# Reading a nanobody interface on UPF0102 protein SAMN04488120_10392

Target, UPF0102 protein SAMN04488120_10392 from Gammaproteobacteria: MIRGAQAEDAALALLQRRGLELVARNFRCRGGELDLVMLDDDVLVIVEVRARTHPGFAGAAESVDARKRARLVAATQMFLLAYPHHAQRAVRFDLVAYDGNRAEWIQAAFDG

Starting binder, a nanobody: EVQLVESGGGLVQAGGSLRLSCVASGITISSDHMAWYRQPPGNERDWVATIPDGKPTYADSVKGRFTVSRDNAKNTLYLQMNSLEPEDTATYYCWDVQYNIWGQGTLVTVSS

Here is the predicted structure of the unmutated complex.
Amino acid sequence: MIRGAQAEDAALALLQRRGLELVARNFRCRGGELDLVMLDDDVLVIVEVRARTHPGFAGAAESVDARKRARLVAATQMFLLAYPHHAQRAVRFDLVAYDGNRAEWIQAAFDG
Amino acid sequence: EVQLVESGGGLVQAGGSLRLSCVASGITISSDHMAWYRQPPGNERDWVATIPDGKPTYADSVKGRFTVSRDNAKNTLYLQMNSLEPEDTATYYCWDVQYNIWGQGTLVTVSS
């Protein structure tokens, strides 16, 4: 899985055009990493950004395996301890997948 | 080998000021999300402030009175505490979110 700074910048711009507000990017902790943390009104949105690596690969949601999902959930828990004023928000996990210049934004790609 | 060491605590009269320091060794904290927590006597740890790579955030109870800052050259996190109140009496802990490392704490006692 390759996450380039270019893909993250593009995903951020896409989401901001859709009205989401940036809270943090590249939040790292021992248990994992969050690419983009955004607000969609009152909802805290954890956005994973991916570039597709193979032609014909199935939909982006199918490529986030259980281990990656567990790491995203763990990192989100650490984020909320560091930023408790977000702790009462509903949390949603989105995926933005790039195939060349084309983006697919999958809201609620998995349950936390 | 990896340590966070707080200092600067002590006894101060209400209305006074203190500056806490948290010196890191064995890691570089320059881009880490760092936080201050405090534990009042007989209570659980409460969040005080967090500094990301960007604008700090504060608990409502300390806004306008406390300022968190970082000196990358000294690998040190600071908490400037002004207009201290007896309710600020606590052991103050420094936390590096990325490494999930806590300091041993420094006691602040605010007398009326």

Residue numbers simply count along each chain as shown, so the nanobody numbers do not follow an antibody numbering scheme. All the structures and outcomes below are computed predictions; none comes from a laboratory measurement.

## The site and the starting contacts

The nanobody faces two neighboring pieces of the target. One is a strand running from Arg25 to Cys29 and on to Arg30, rich in positive charge. The other is a mostly greasy patch built from Met78, Leu81, Ala82, Tyr83, Pro84 and His85.

In the starting model, the binder's third loop reaches both pieces. Its Trp95 sits against Met78, Leu81 and Ala82, Val97 nestles between Phe27 and Ala82, and Gln98 lies along Arg28 while pairing backbone to backbone with Arg30. From the second loop, Thr50 contacts Ala82 and Tyr83. Two framework residues help: Tyr37 hydrogen-bonds to the backbone of Leu81, and Trp47 covers Pro84.

Each round below edits the baseline, meaning the best design so far. Try to guess each answer before reading it.

## Positions 33 and 100: facing Tyr83 and Met78

Round 1. His33, in the binder's first loop, rests against the target's Phe27 and Tyr83 and hydrogen-bonds to Tyr83. What happens with H33D, which swaps in a smaller, negatively charged side chain?

Result: The edit is computed to be favorable, by a clear margin, and H33D joins the baseline. Asp33 keeps all of the histidine's contacts, and the binder's Trp47 now also reaches His85. A negative charge probably suits a site with several arginines, although Asp33 forms no salt bridge in the model.

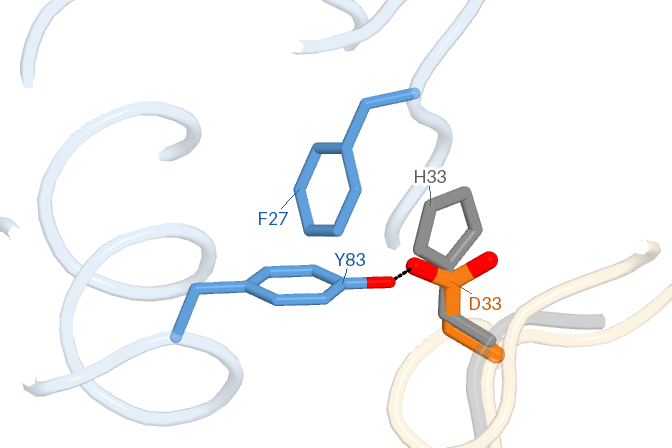
Close-up of H33D with the target's Phe27 and Tyr83; the old side chain is gray, the new one orange and the target's residues blue. Here and below, any dashes link polar atoms that lie close in one sampled model; the description keeps to bonds found in a majority of the models.

Round 2. Asn100, near the end of the third loop, sits against the target's Met78. Does N100Q, which keeps the same chemical group on a longer side chain, help or hurt?

Result: It is predicted to diminish binding sharply, so the baseline stands. Gln100 still touches Met78 and even gains a hydrogen bond to the backbone of Arg30, while Trp47 loses His85. The added bond evidently does not pay its way; the longer side chain may simply fit poorly here.

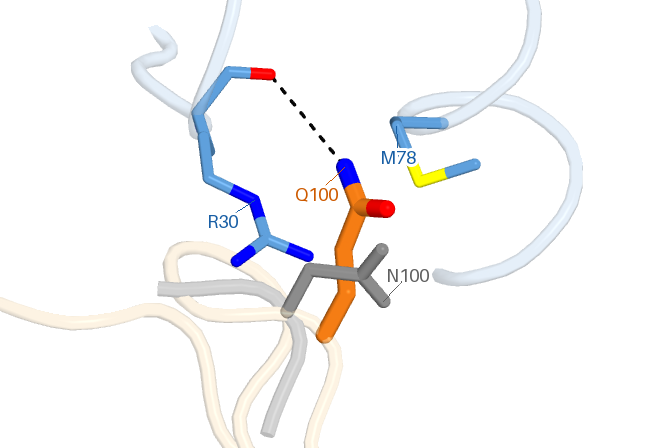
Close-up of N100Q with the target's Arg30 and Met78.

Round 3. Asp33 now touches Phe27 and Tyr83 and hydrogen-bonds to Tyr83. If D33N removes the charge but keeps nearly the same size, is anything lost?

Result: A great deal, according to the model: the edit is computed to be strongly unfavorable and is dropped. Asn33 keeps the hydrogen bond to Tyr83 and its place against Phe27, but no longer rests against Tyr83, and the binder's Val97 lets go of Ala82. Since size barely changes, the missing negative charge is a likely cause.

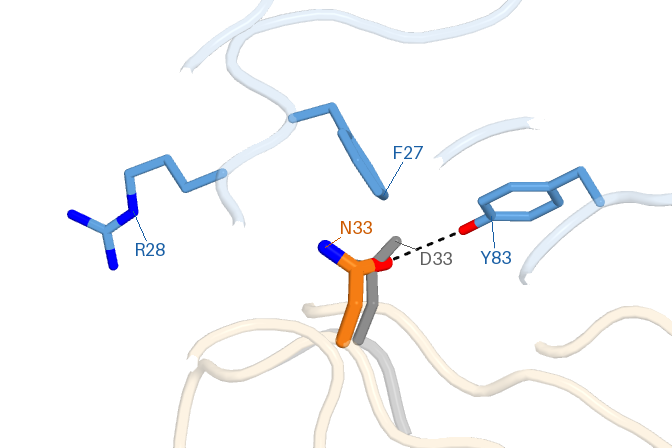
Close-up of D33N with the target's Phe27, Arg28 and Tyr83.

## The second loop and its partners

Round 4. Thr57 lies toward the edge of the interface, in the second loop, and in the baseline it only grazes the target's Tyr83. Can T57E, longer and negatively charged, make more of this spot?

Result: Binding is predicted to stay about the same, and the baseline is kept. Glu57 does settle more fully against Tyr83, but it forms no salt bridge, so the extra contact may be worth little.

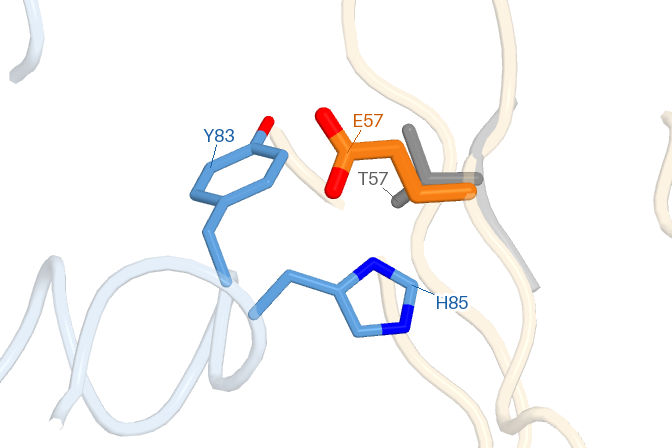
Close-up of T57E with the target's Tyr83 and His85.

Round 5. Three edits arrive together: T57I/Y99I/N100W. Thr57 grazes Tyr83, Tyr99 in the third loop lightly meets Arg30, and Asn100 sits against Met78. Would a greasier set of side chains serve this surface better?

Result: The combination is predicted to diminish binding severely and is not carried forward. The model finds no placement it can trust, so no new contacts can be read. Bulky tryptophan at position 100 may be hard to fit, but the three edits cannot be separated here.

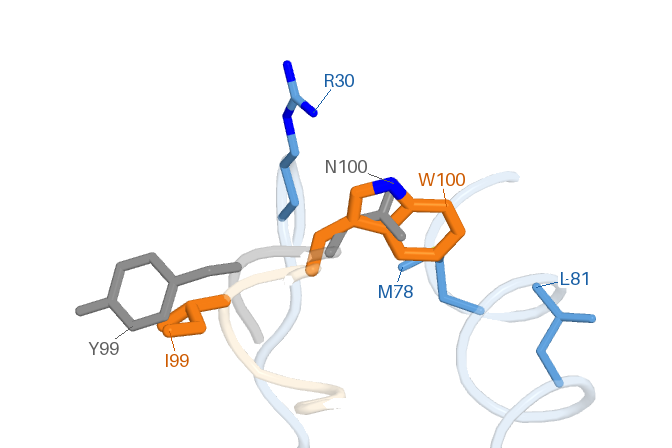
Close-up of Y99I/N100W with the target's Arg30, Met78 and Leu81.

Round 6. Another trio, D33L/P52V/T57S, touches two loops. Asp33 holds Phe27 and Tyr83, with a hydrogen bond to the latter, while Pro52 and Thr57 each make only light contact with Tyr83. How does the set fare?

Result: It is computed to be strongly unfavorable, leaving the baseline as it was. Again the model offers no dependable placement, and so no contacts to compare. Losing the charge at position 33 could contribute, but this round alone cannot assign the blame.

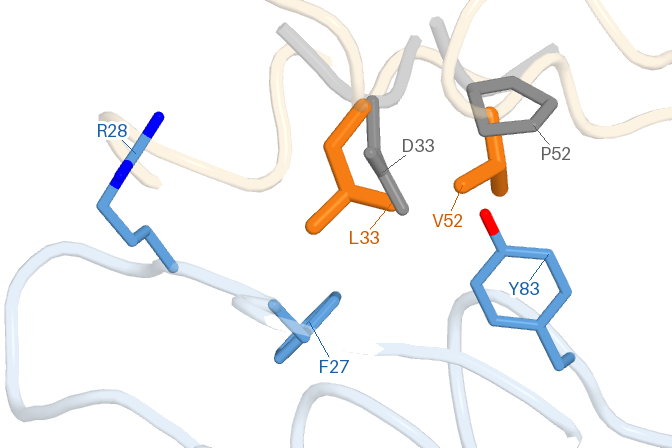
Close-up of D33L/P52V, laid onto the earlier design's pose, with the target's Phe27, Arg28 and Tyr83.

Round 7. Pro52 is in the second loop, lightly touching Tyr83. Does it matter if P52S replaces it with a small polar residue?

Result: Surprisingly much: the edit is predicted to diminish binding by a large amount, and the baseline is unchanged. Ser52 touches Tyr83 as lightly as proline did. The visible losses lie elsewhere, with Asp33 leaving Phe27 and Trp47 leaving His85. The contacts at position 52 itself do not explain the result.

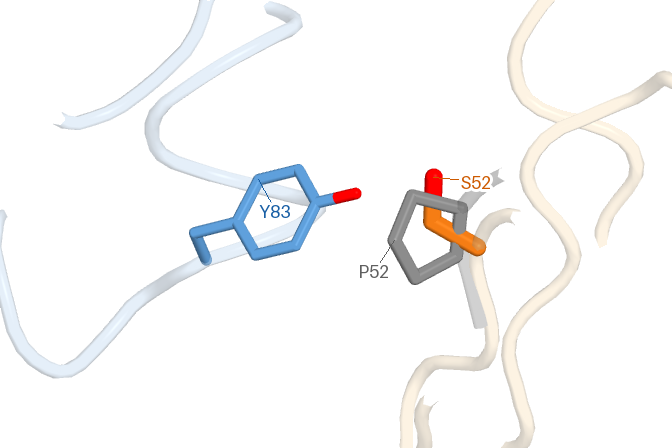
Close-up of P52S with the target's Tyr83.

Round 8. Now T57S comes alone, trimming Thr57 slightly where it grazes Tyr83. Is the small change noticed?

Result: Hardly; binding is predicted to be about level, and the threonine stays in the baseline. Ser57 makes the same faint contact with Tyr83. Two small polar side chains would be expected to behave alike at such a lightly used spot.

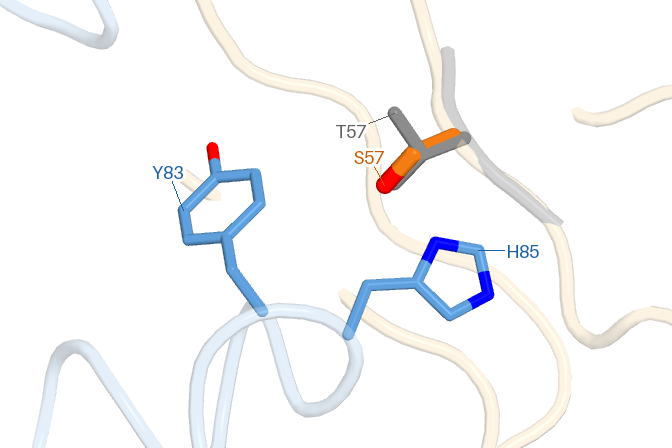
Close-up of T57S with the target's Tyr83 and His85.

Round 9. D33L also gets a test by itself. Asp33 rests against Phe27 and Tyr83 and hydrogen-bonds to Tyr83. Could a greasy leucine be a better neighbor for two aromatic rings?

Result: The model says no, computing the edit to be strongly unfavorable, and Asp33 remains. Leu33 still lies against both rings, but the hydrogen bond to Tyr83 is gone and Trp47 loses His85. Leucine can supply neither the charge nor the hydrogen bond, which is a likely reason. This edit alone is costly enough to account for much of the failure of D33L/P52V/T57S.

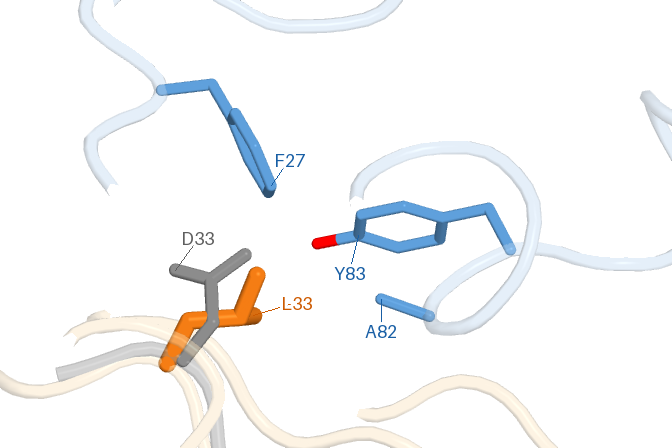
Close-up of D33L with the target's Phe27, Ala82 and Tyr83.

## Along the Arg25 to Arg30 strand

Round 10. Gln98, in the third loop, lies against the target's Arg28 and pairs backbone to backbone with Arg30. What does Q98T do, with its shorter, branched side chain?

Result: It is predicted to boost binding clearly, and Q98T enters the baseline beside H33D. Thr98 keeps both earlier contacts and adds a side-chain hydrogen bond to the backbone of Arg28. Nearby, the binder's unedited Asp32 now forms a salt bridge with Arg28. These added polar and charged contacts plausibly account for the gain.

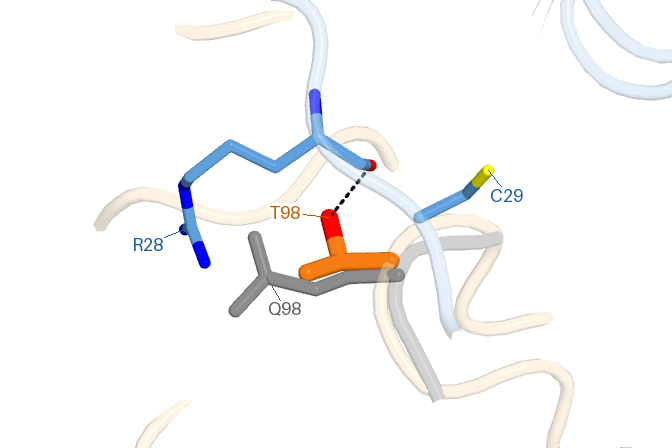
Close-up of Q98T with the target's Arg28 and Cys29.

Round 11. Position 52 returns, with Pro52 still only skimming Tyr83. Can P52R reach farther across the target?

Result: It reaches farther, yet binding is predicted to be about unchanged, and the proline stays for now. Arg52 hydrogen-bonds to the backbone of Arg25 and lies against Tyr83. Placing another positive charge near the target's arginines may offset what those contacts offer.

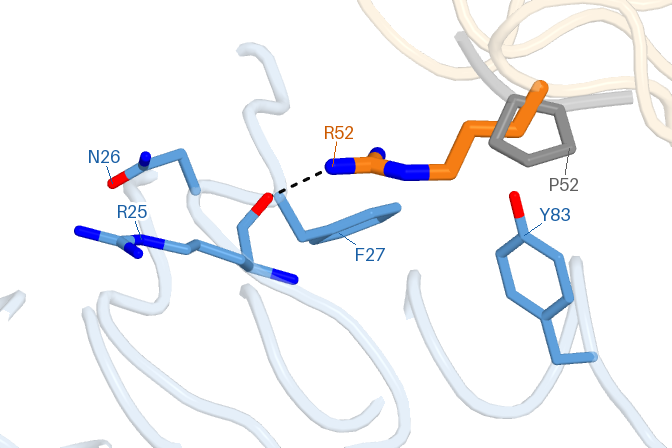
Close-up of P52R with the target's Arg25, Asn26, Phe27 and Tyr83.

Round 12. T57E is tried again, this time with Thr98 in place. Thr57 still makes only slight contact with Tyr83. Does the new background change the answer?

Result: No; the edit is again computed to be roughly neutral, and the baseline holds. Glu57 gains contact with Tyr83 as before, and as before no salt bridge accompanies it.

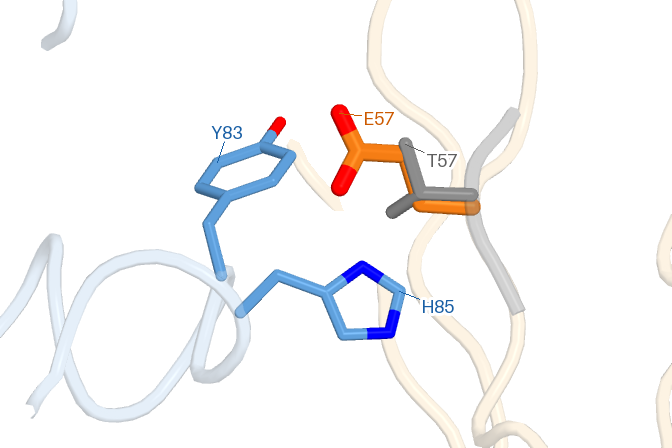
Close-up of T57E with the target's Tyr83 and His85.

Round 13. Asn100 sits against the target's Met78. Would N100M, greasy against greasy, be a better match?

Result: Apparently not: this edit is predicted to diminish binding greatly, and Asn100 stays. Met100 still touches Met78, and the binder's Thr57 even picks up His85. The contacts show no obvious loss. Like glutamine, methionine is longer than asparagine, so size is a reasonable suspect.

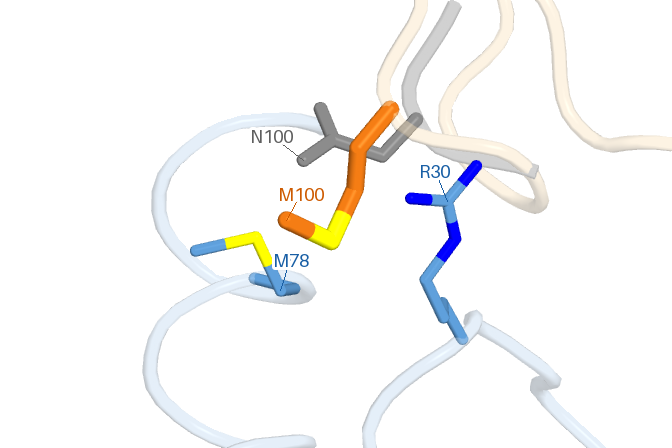
Close-up of N100M with the target's Arg30 and Met78.

## Tyr58, and edits spread over several loops

Round 14. Tyr58, just past the second loop's Thr57, uses its backbone to hydrogen-bond to the target's His85. If the backbone does the work, is the side chain free to change, as in Y58D?

Result: It seems not; the edit is computed to be unfavorable, plainly though not drastically, and is left out. Asp58 has no lasting contact with the target, and Trp47 loses His85 while Thr57 gains it. Replacing a large aromatic side chain with a small charged one may disturb this region enough to cost the backbone bond.

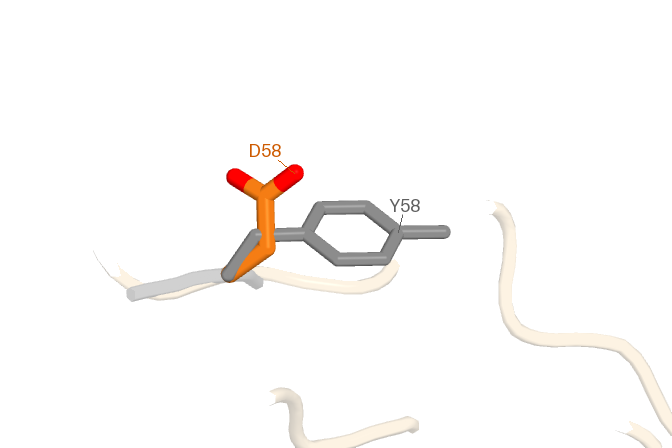
Close-up of Y58D, with no target residue close enough to be drawn.

Round 15. Three edits come at once: S31G/P52R/Y99E. Ser31, in the first loop, hydrogen-bonds to Arg28; Pro52 skims Tyr83; Tyr99 lightly meets Arg30. Does the set improve on the baseline?

Result: Yes, it is predicted to boost binding clearly, and all three edits are carried forward. Gly31 now bonds to Arg28 through its backbone. Arg52 hydrogen-bonds to the backbones of Arg25 and Asn26 and rests against Tyr83, while Glu99 forms a salt bridge with Arg30. That pairing of opposite charges is a plausible contributor. P52R alone was roughly neutral on this same baseline, but S31G and Y99E have no solo test, so the credit stays shared.

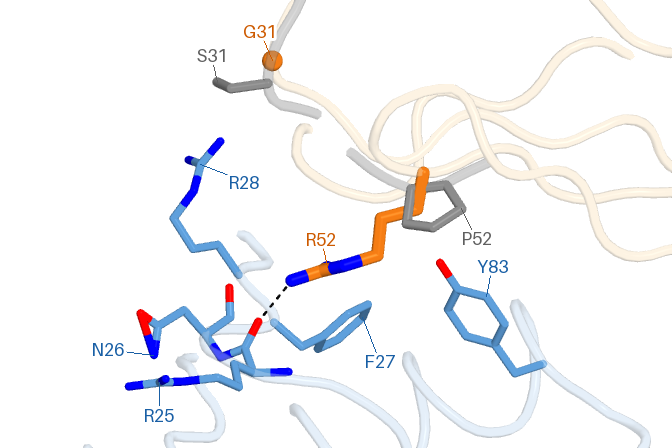
Close-up of S31G/P52R with the target's Arg25, Asn26, Phe27, Arg28 and Tyr83.

Round 16. The next trio is D33S/Y58M/V97I. Asp33 touches Phe27 and hydrogen-bonds to Tyr83, Tyr58 holds His85 through its backbone, and Val97 fits against Phe27 and Ala82. Can these positions tolerate the changes together?

Result: The set is computed to be strongly unfavorable, and the baseline stays put. Ser33 only brushes Phe27, Met58 has no steady contact, and Ile97 keeps both of valine's neighbors. Gly31 and Asp32 lose their links to Arg28, and Trp47 loses His85, despite new contacts from Arg52 to Phe27 and Thr57 to Tyr83. Losing the charge at position 33 is a likely part of the cost, but the edits' shares cannot be separated.

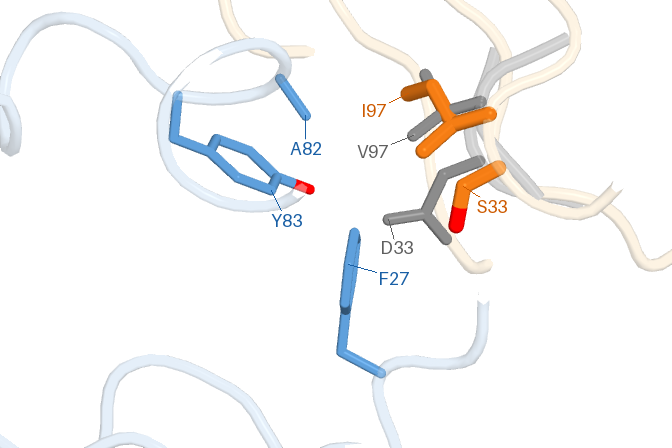
Close-up of D33S/V97I with the target's Phe27, Ala82 and Tyr83.

## The best design

The best design is the starting nanobody with S31G, H33D, P52R, Q98T and Y99E. It is predicted to bind far better than the start, and its modelled interface is confident.

Final binder: EVQLVESGGGLVQAGGSLRLSCVASGITISGDDMAWYRQPPGNERDWVATIRDGKPTYADSVKGRFTVSRDNAKNTLYLQMNSLEPEDTATYYCWDVTENIWGQGTLVTVSS

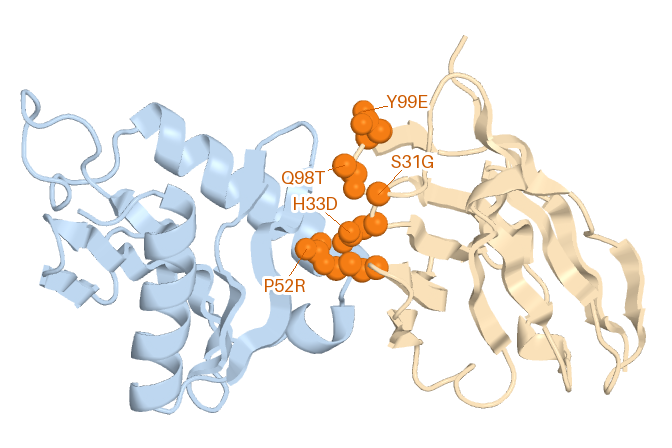
The whole final complex, with the target pale blue, the binder pale orange, and the side chains that differ from the start shown as orange spheres.

## What this target wants from a binder

The predictions favor negative charge facing the arginine-rich strand. Position 33 makes the strongest case: aspartate beats histidine, while asparagine and leucine each cost a great deal. Asp32 pairs with Arg28 in the best model, and Glu99 with Arg30, though the glutamate was tested only alongside other edits.

At position 98, the predictions favor threonine over glutamine: a compact side chain that can hydrogen-bond to the strand's backbone. Position 100 favors asparagine. Glutamine and methionine both fare badly there, and tryptophan fails in company, so longer or bulkier side chains are best avoided.

Against the greasy patch, the best model keeps Trp95, Val97, Thr50, Trp47 and Tyr37. Of these only Val97 was edited, and only in a group, so their importance is inferred from their contacts. Tyr58 is worth keeping, since aspartate is predicted to weaken binding there.

Position 52 is harder to read. Serine is costly, arginine is neutral alone, and arginine also belongs to a successful trio. Position 57 is forgiving: serine and glutamate change little, so it is a poor place to look for large gains.

The broader lesson is that an added contact is not always an added benefit. Several edits here gain a neighbor or a hydrogen bond and are still predicted to bind no better, or much worse.